Target, a DUF1524 domain-containing protein from Actinomycetota (possibly one domain of it): MAAHTGYSRAKFSSGWGSIAQGDRTCDLRNYILTRDLTKITRKAYDWCLVATGDLKDPYTGKLIHFVRGVKTSNAVQIDHVVALSNAWGTGAQRISETSRYQLANDPLNLLAVDGPTNSSKSDKDASLFLPRVGYQCKYVARQLAVKKRYKLWVTSPEKSAMLRVLNTCPKQNLP
Starting binder, a nanobody: DVQLQASGGGSVQAGGSLRLSCVASQNILYFYTMGWYRQVPGSQRERVALIWADRTDYAGSVEGRFTISRDNAKNSIYLQMNNLKPEDSAVYYCRAETVFSYWGQGTQVTVSS

Backbone model:
């Protein structure tokens, strides 16, 4: 693990970037909500803004009804599947600022999940946090795909945990 | 970086069909907005069709005639172009949208009247 010094979220991005979504350009949070939720509705004044939808949370398996609002939006959060702090300690401090921006805004590294579970995951790697058993294979494969893309390494405890998971899922391909 | 390779262009009579293919270098197409754009000399590239997740979007001039599709196993998107018209003649480009766009090489479609 490289030193954590110099880390801040601003080293990656100063907020969500934007991406094409149909004939519009939407922020990545709303793009990922559109991708990951079902039965979505949108705000009449701004098609990019997801108003409601259902999430089968990949981390817990719970069905969460998302409702946009000051007190309700945090029930679904957009997780960096490889957390930015972990990325910093596993090689992102050695890649370009442009590559760090891509990593933070890459739909491959972004997933709509249960807010409380995302808070509990925090910046933990697979040795310290794994989702429900039914998602662990996909979770580990996705983290590996992100780390390969951005030339990041895995730590020894992280590798051991990932191998333990992957040994239960021999047909899991990297995304 | 994602590399994209488009193919399937060619010459066809009006009313005919062509199928364009775009192969991505990485198995990531589901996670991104993918699309086809076209350009005639002297004009800006224009959107033809987009696909993201399981949703699609089409320019009005091609709706009902063109179909975009994705095959994640082959890392490919396709554009099925039916009932082609001379005004569909252009260089067609595939695109993968992240916070920076990745473009394929163009493939020429020429529709004779």
């Amino acid at each position: 693990m490289a030193a954590h010094t110099g880390y801040s979220r601003a080293k990656f991005s100063s907020g969500w970037g934007s991406i094409a979504q149909g004939d519009r350009t939407c922020d990545l949070r709303n793009y990922i909500l559109t991708r990951d939720l079902t039965k979505i509705t949108r705000k009449a004044y701004d098609w990019c803004l997801v108003a409601t939808g259902d999430l089968k949370d990949p981390y817990t398996g719970k069905l969460i009804h998302f409702v946009r609002g000051v007190k309700t939006s945090n029930a679904v959060q957009i997780d960096h599947v490889v957390a930015l702090s972990n990325a910093w300690g596993t090689g992102a401090q050695r890649i370009s600022e442009t590559s760090r921006y891509q990593l933070a805004n890459d739909p491959l590294n972004l997933l709509a999940v249960d807010g409380p579970t995302n808070s509990s995951k925090s910046d933990k790697d697979a040795s310290l946090f794994l989702p429900r058993v039914g998602y662990q294979c996909k979770y580990v494969a996705r983290q590996l795909a992100v780390k390969k893309r951005y030339k990041l390494w895995v730590t020894s405890p992280e590798k051991s945990a990932m191998l333990r998971v992957l040994n239960t899922c021999p047909k899991q391909n990297l995304p | 970086d994602v590399q994209l390779q488009a193919s399937g262009g060619g010459s066809v009579q009006a009313g005919g069909s062509l199928r364009l293919s775009c192969v991505a270098s990485q198995n990531i197409l589901y996670f991104y907005t993918m699309g086809w754009y076209r350009q005639v000399p002297g004009s800006q590239r224009e959107r033809v069709a987009l696909i993201w997740a399981d949703r699609t979007d089409y320019a009005g001039s091609v709706e009902g005639r063109f179909t975009i599709s994705r095959d994640n196993a082959k890392n490919s998107i396709y554009l099925q172009m039916n009932n082609l018209k001379p005004e569909d003649s252009a260089v067609y480009y595939c695109r993968a949208e992240t916070v920076f766009s990745y473009w394929g090489q163009g493939t020429q479609v020429t529709v004779s009247s």

Residues are numbered sequentially along each chain as shown, so the nanobody numbers don't follow an antibody scheme. Every structure and every outcome below is computed; nothing here has been measured, and whether any of these designs really binds is unknown.

The site combines two helical stretches of the target (L28 to R35 and T98 to N105), a strand (S18 to Q21), and loops holding G22, D23, D106, P107 and L108. It is mixed in character: D23 and D106 are acidic, R35, R142 and R149 are basic, and greasy or aromatic patches lie between them. In the starting model, CDR1 of the binder covers the P107/L108 side, where Y32 hydrogen-bonds to the target's D106 and R149. CDR2 sits over G22 and T34, and framework R47 forms a salt bridge with D23. In CDR3, V99 and F100 pack on the 98–105 helix. Each variant below is compared with the reference, meaning the best design so far.

The first variant carries I28Y, F31W and E97I. Predicted binding is strongly reduced, and the reference stays as it is. In the reference, I28 only grazes R149 and P175, F31 packs on L108, R142 and P175, and E97 lies against A20. The model finds no dependable pose for the variant, so there are no new contacts to read. Added bulk at 28 and 31 may be hard to fit, but the three substitutions can't be separated.

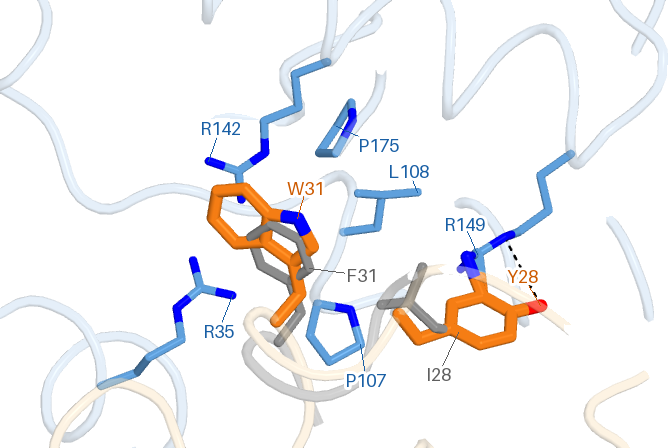
Close-up of F31W and I28Y, with the old side chains in gray, the new ones in orange and the target's R35, P107, L108, R142, R149 and P175 in blue. These views use one predicted model apiece and draw its polar contacts as dashes; a bond that most other predictions lack is treated as absent in the text.

Next come Y30L, Y32V and L50V. The combination is predicted to be strongly deleterious, so none of it is kept. Y30 has only marginal contact with the target's R35, and L50 packs on G22. Y32 does more, hydrogen-bonding to D106 and R149 while packing on P107. Valine can't make those side-chain hydrogen bonds, which may contribute to the loss of a credible pose, though the other two changes could matter as well.

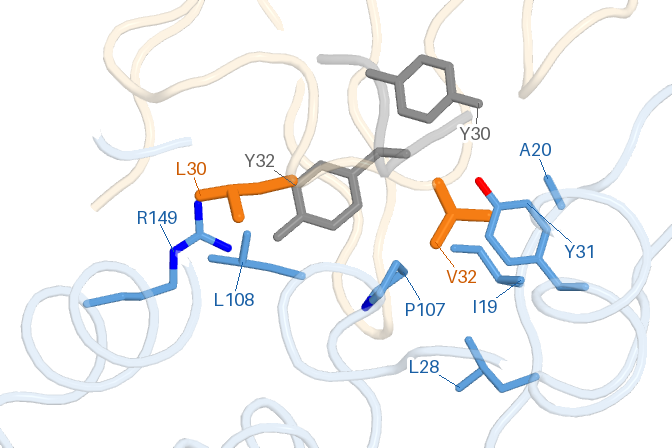
Close-up of Y32V and Y30L, laid onto the earlier design's pose, with the target's I19, A20, L28, Y31, P107, L108 and R149.

D57K is a single substitution in CDR2. Predicted affinity is plainly lower, and D57 stays. Neither the aspartate nor the lysine has a steady contact with the target here. The changes show up elsewhere: R47 gives up its salt bridge with D23 for a hydrogen bond to the backbone of G22, and E97 no longer packs on A20. A second positive charge in the area may disturb the R47–D23 pairing.

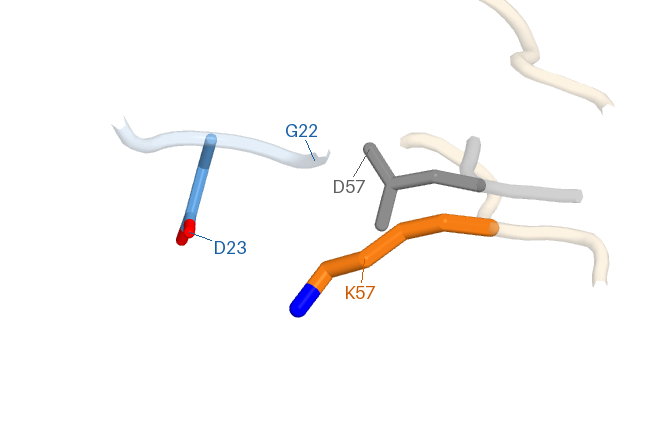
Close-up of D57K, with the target's G22 and D23.

Another variant combines I28P, T33R and F100H. The modelled interface deteriorates badly, to the point that no pose can be trusted, and the reference is unchanged. T33 starts with a hydrogen bond from its own backbone to the target's Y31, while F100 packs on T98, Y101 and Q102. The variant puts a large, charged side chain at 33 and a more polar ring at 100. Either could be costly, as could the proline, and the trial doesn't say which is.

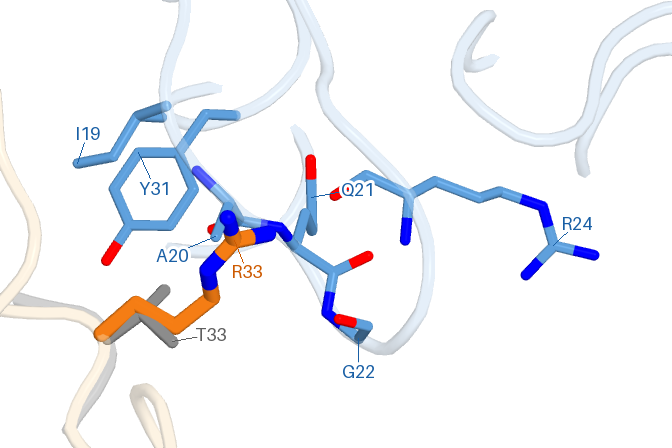
Close-up of T33R, laid onto the earlier design's pose, with the target's I19, A20, Q21, G22, R24 and Y31.

Y32L tests one CDR1 position alone. Predicted binding is strongly reduced, so Y32 remains. The tyrosine's hydrogen bonds to D106 and R149 and its packing on P107 have no modelled replacement, because the variant yields no reliable pose. Leucine is greasy and fairly large but can't hydrogen-bond through its side chain, so the tyrosine's polar group probably matters here.

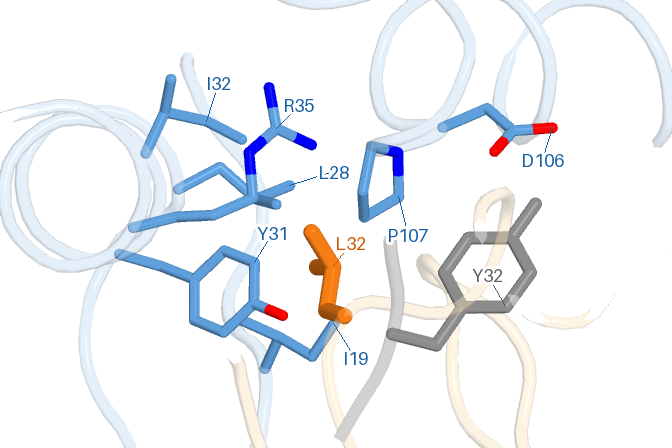
Close-up of Y32L, laid onto the earlier design's pose, with the target's I19, L28, Y31, I32, R35, D106 and P107.

I28V, F31Y and A53F are introduced together. Predicted binding is improved, and all three carry forward into the new reference. V28 still only grazes R149. Y31 now packs on P107 and L108, and its backbone hydrogen-bonds to the target's Y31. The clearest gain is at 53, where alanine barely reached R35 and phenylalanine packs on Y31, T34 and R35 of the target. There are losses too: the R47–D23 salt bridge, the hydrogen bond from R55 to the backbone of T34, and the one between Y102 and Q102. The larger aromatic surface at 53 may outweigh them, but the trial doesn't isolate it.

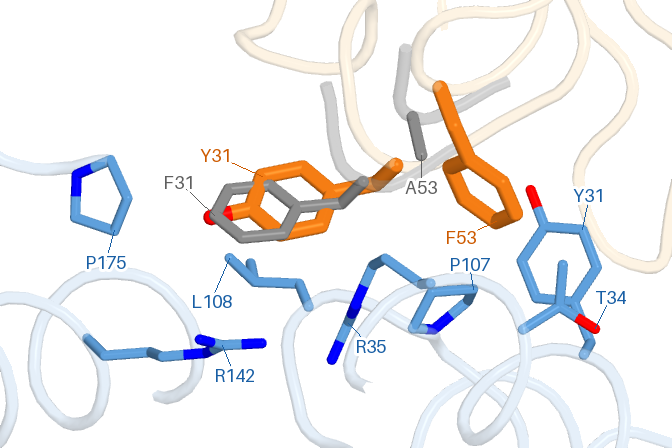
Close-up of F31Y and A53F, with the target's Y31, T34, R35, P107, L108, R142 and P175.

On that reference, the next variant has Y30D, T33Q and F53M. Predicted affinity is about the same, and the substitutions are not carried forward. D30 loses the packing that Y30 had on R35. Q33 still packs on A20 and G22 but keeps only one of the threonine's two side-chain hydrogen bonds to their backbones, the one to G22. M53 covers the same three residues as F53, which suggests that a long, flexible nonpolar side chain can also serve there.

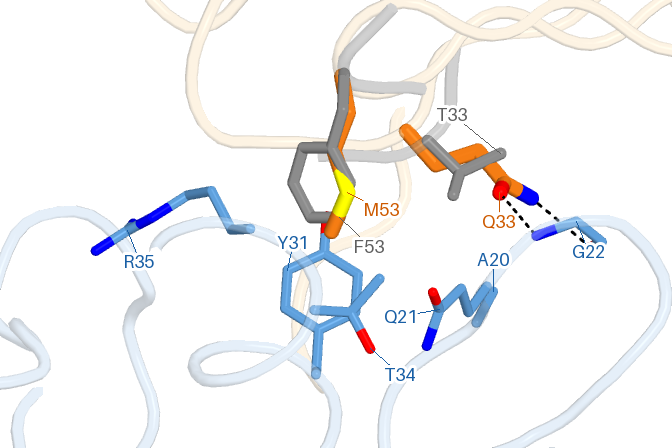
Close-up of T33Q and F53M, with the target's A20, Q21, G22, Y31, T34 and R35.

Y31D, T33D and D54N form the next set. The combination is predicted to be strongly deleterious, and the reference holds. Y31 had been packing on P107 and L108, and T33 had been hydrogen-bonding to the backbones of A20 and G22, whereas D54 had no steady contact. No convincing pose emerges for the variant. Small, charged aspartate is a poor substitute for an aromatic ring against proline and leucine, which may be part of the reason.

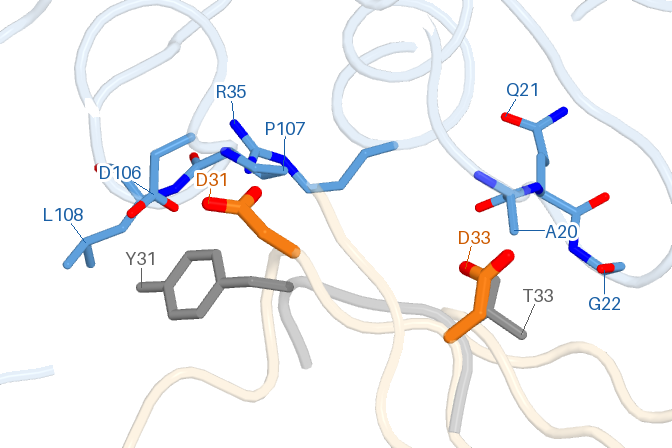
Close-up of Y31D and T33D, laid onto the earlier design's pose, with the target's A20, Q21, G22, R35, D106, P107 and L108.

V99K changes a single CDR3 residue. The modelled interface deteriorates sharply, and V99 is retained. The valine packs on Y101 and Q102 of the target helix; with lysine, the model no longer settles on a pose. A long, charged side chain is probably a poor match for a spot filled by a compact, nonpolar one.

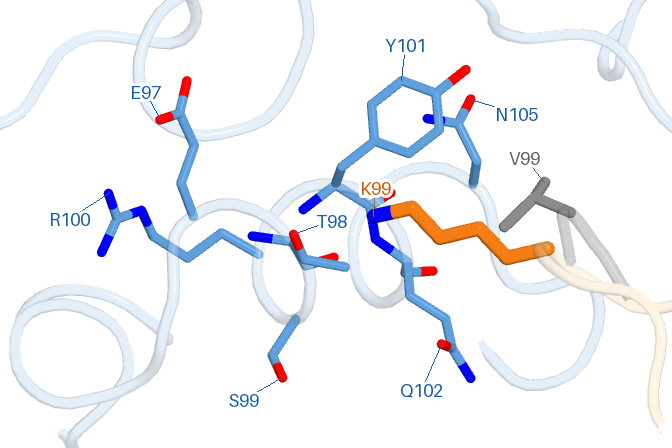
Close-up of V99K, laid onto the earlier design's pose, with the target's E97, T98, S99, R100, Y101, Q102 and N105.

Y32R, L50F and T98N come next. Predicted affinity is far lower, and nothing is kept. In the reference, Y32 packs on I19 and P107 and hydrogen-bonds to D106 and R149, L50 packs on G22 and D23, and T98 only brushes I19. Again there is no dependable pose. Arginine could in principle pair with D106, but it would also bring positive charge near R149, a possible source of trouble that the other two substitutions obscure.

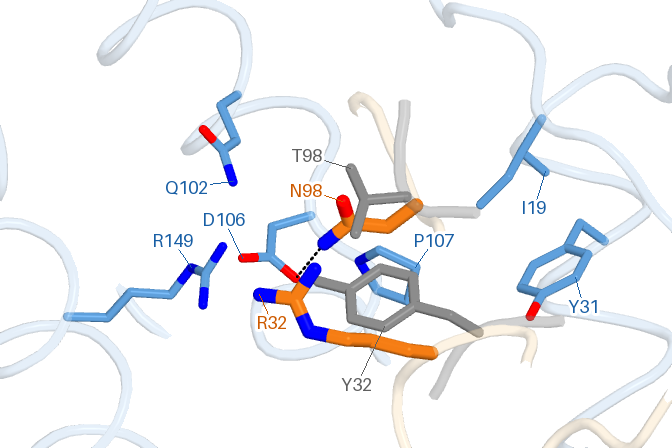
Close-up of Y32R and T98N, with the target's I19, Y31, Q102, D106, P107 and R149.

The following variant has Y31T, Y32F and V99L. Predicted binding is strongly reduced, so the reference keeps Y31, Y32 and V99. Y32F is the informative piece chemically: it retains the ring but removes the hydroxyl, and with it the side chain's means of hydrogen-bonding to D106 and R149. That could hurt, but Y31T also removes a ring that packs on P107 and L108, and V99L alters the contact with Y101 and Q102. The blame stays shared.

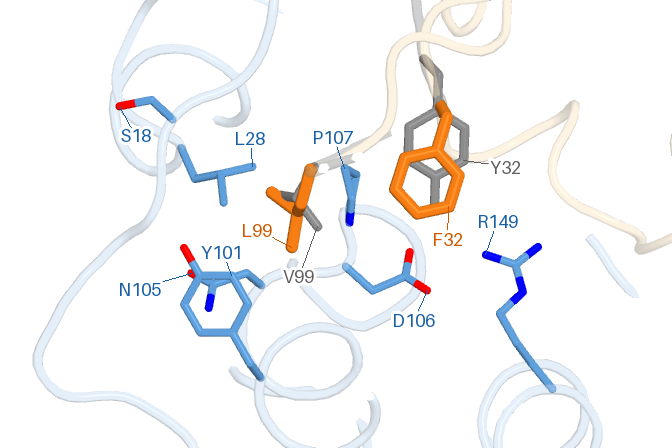
Close-up of V99L and Y32F, with the target's S18, L28, Y101, N105, D106, P107 and R149.

E97V is made alone. It is predicted to be deleterious, plainly though not drastically, and E97 stays. Locally the contact grows, since V97 packs on I19 as well as A20. Elsewhere, Y31 gains R142 but loses P107, T33 loses its hydrogen bond to the backbone of A20, and W52 loses Q21. R55 and F100 gain contacts too, so the tally is mixed; the losses around CDR1 may weigh more than the extra greasy packing.

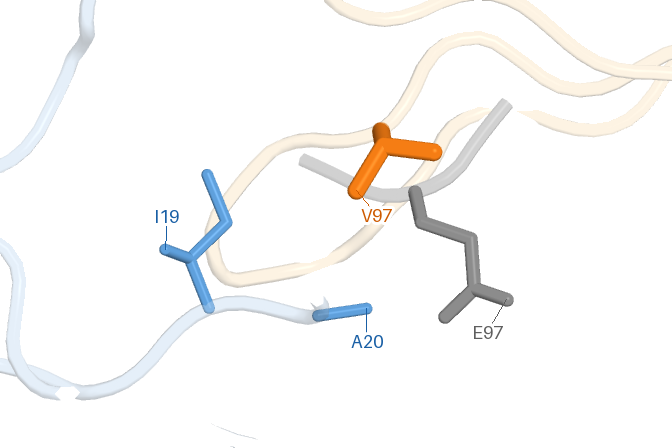
Close-up of E97V, with the target's I19 and A20.

D57K now goes onto the current reference. Predicted binding is improved, and K57 carries forward. In this reference, D57 sits close to D23, like charge near like charge. K57 instead packs on D23 and forms a salt bridge with it, and Y102 regains its hydrogen bond to Q102. The same substitution was unfavorable on the starting design, where R47 already held D23. The likely difference is that D23 had since lost that partner.

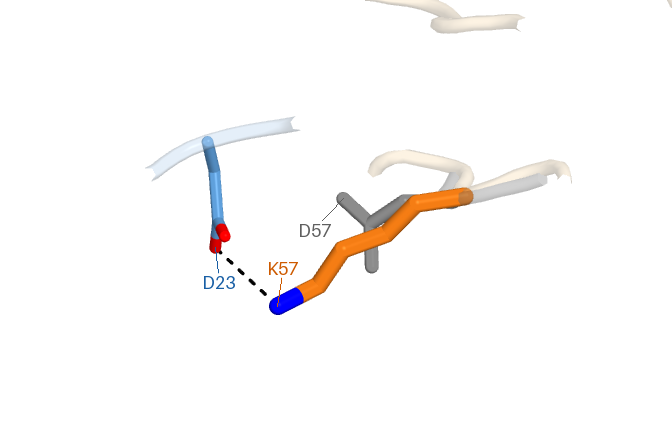
Close-up of D57K, with the target's D23.

M34V, E97D and S101T are combined on top of K57. Predicted affinity is higher, and all three join the reference. Positions 34 and 101 have no steady target contact before or after, and D97 packs on A20 just as E97 did. The gains lie elsewhere: Y31 adds R142, Y32 adds packing on D106, and T98 hydrogen-bonds to Q102. The direct contacts don't show which substitution is responsible.

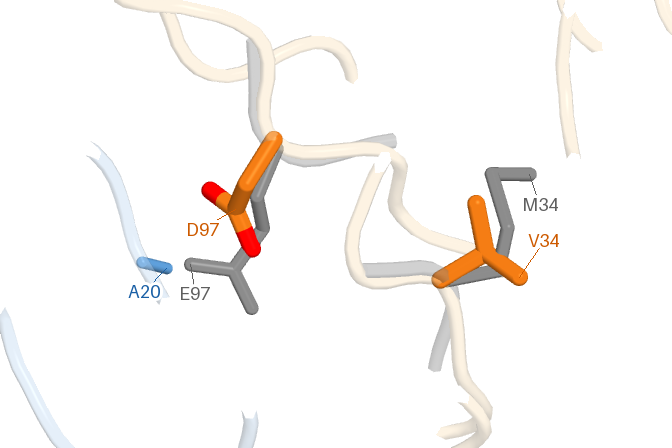
Close-up of E97D and M34V, with the target's A20.

Y32S, W52F and F100Y are tried together. Predicted binding is strongly reduced, and the reference stands. Here the model does give a pose to inspect. F52 keeps W52's contacts with Q21 and G22, and Y100 even adds Y101. S32, however, trades D106 and P107 for I19, the target's Y31 and the backbone of A20, while the neighboring Y31 of the binder loses its contacts with the target's Y31, P107 and L108. Serine is probably too small to fill the tyrosine's place, though the set doesn't isolate it.

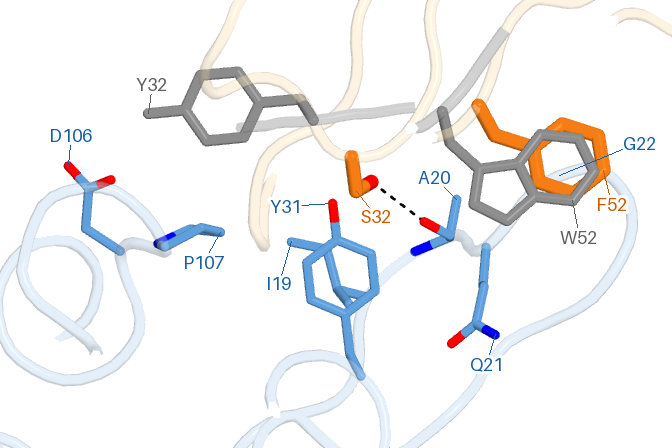
Close-up of Y32S and W52F, with the target's I19, A20, Q21, G22, Y31, D106 and P107.

The overall best is therefore the reference carrying I28V, F31Y, M34V, A53F, D57K, E97D and S101T, with predicted binding far better than the starting design's: DVQLQASGGGSVQAGGSLRLSCVASQNVLYYYTVGWYRQVPGSQRERVALIWFDRTKYAGSVEGRFTISRDNAKNSIYLQMNNLKPEDSAVYYCRADTVFTYWGQGTQVTVSS

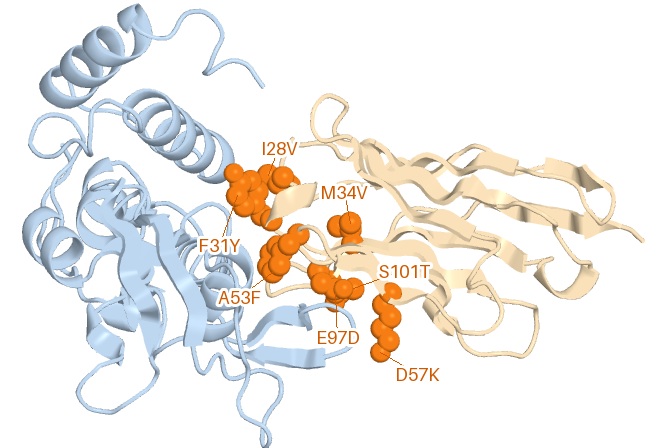
The whole final complex, with the target in pale blue, the binder in pale orange and the side chains that differ from the start as orange spheres.

As for what this target wants, the predictions favor tyrosine at 32 most clearly. Leucine fails there alone, and valine, arginine, phenylalanine and serine all appear in failing sets, so a ring plus a hydrogen-bonding group facing D106 and P107 looks best. At 99 they favor compact, nonpolar valine; lysine fails alone, while the case against leucine is only shared. F100 belongs on the same helix, but its replacements, histidine and tyrosine, were never tested alone.

Around the target's Y31, T34 and R35, a large nonpolar side chain at 53 looks useful, with phenylalanine in the best design and methionine in a set that came out even. At 31, an aromatic residue facing P107 and L108 fits the results, with tyrosine preferred to tryptophan only tentatively. Threonine at 33 suits the backbones of A20 and G22; glutamine is tolerated in one set, while arginine and aspartate occur only in failures. At 97, a short acidic residue is compatible with the best prediction, and valine alone is unfavorable.

Finally, D23 wants a positively charged partner, but context decides which: lysine at 57 is favored once R47 has let go of D23, not before. Avoid stripping the hydrogen-bonding group from 32, putting charge at 99, or judging a substitution apart from the background it sits in.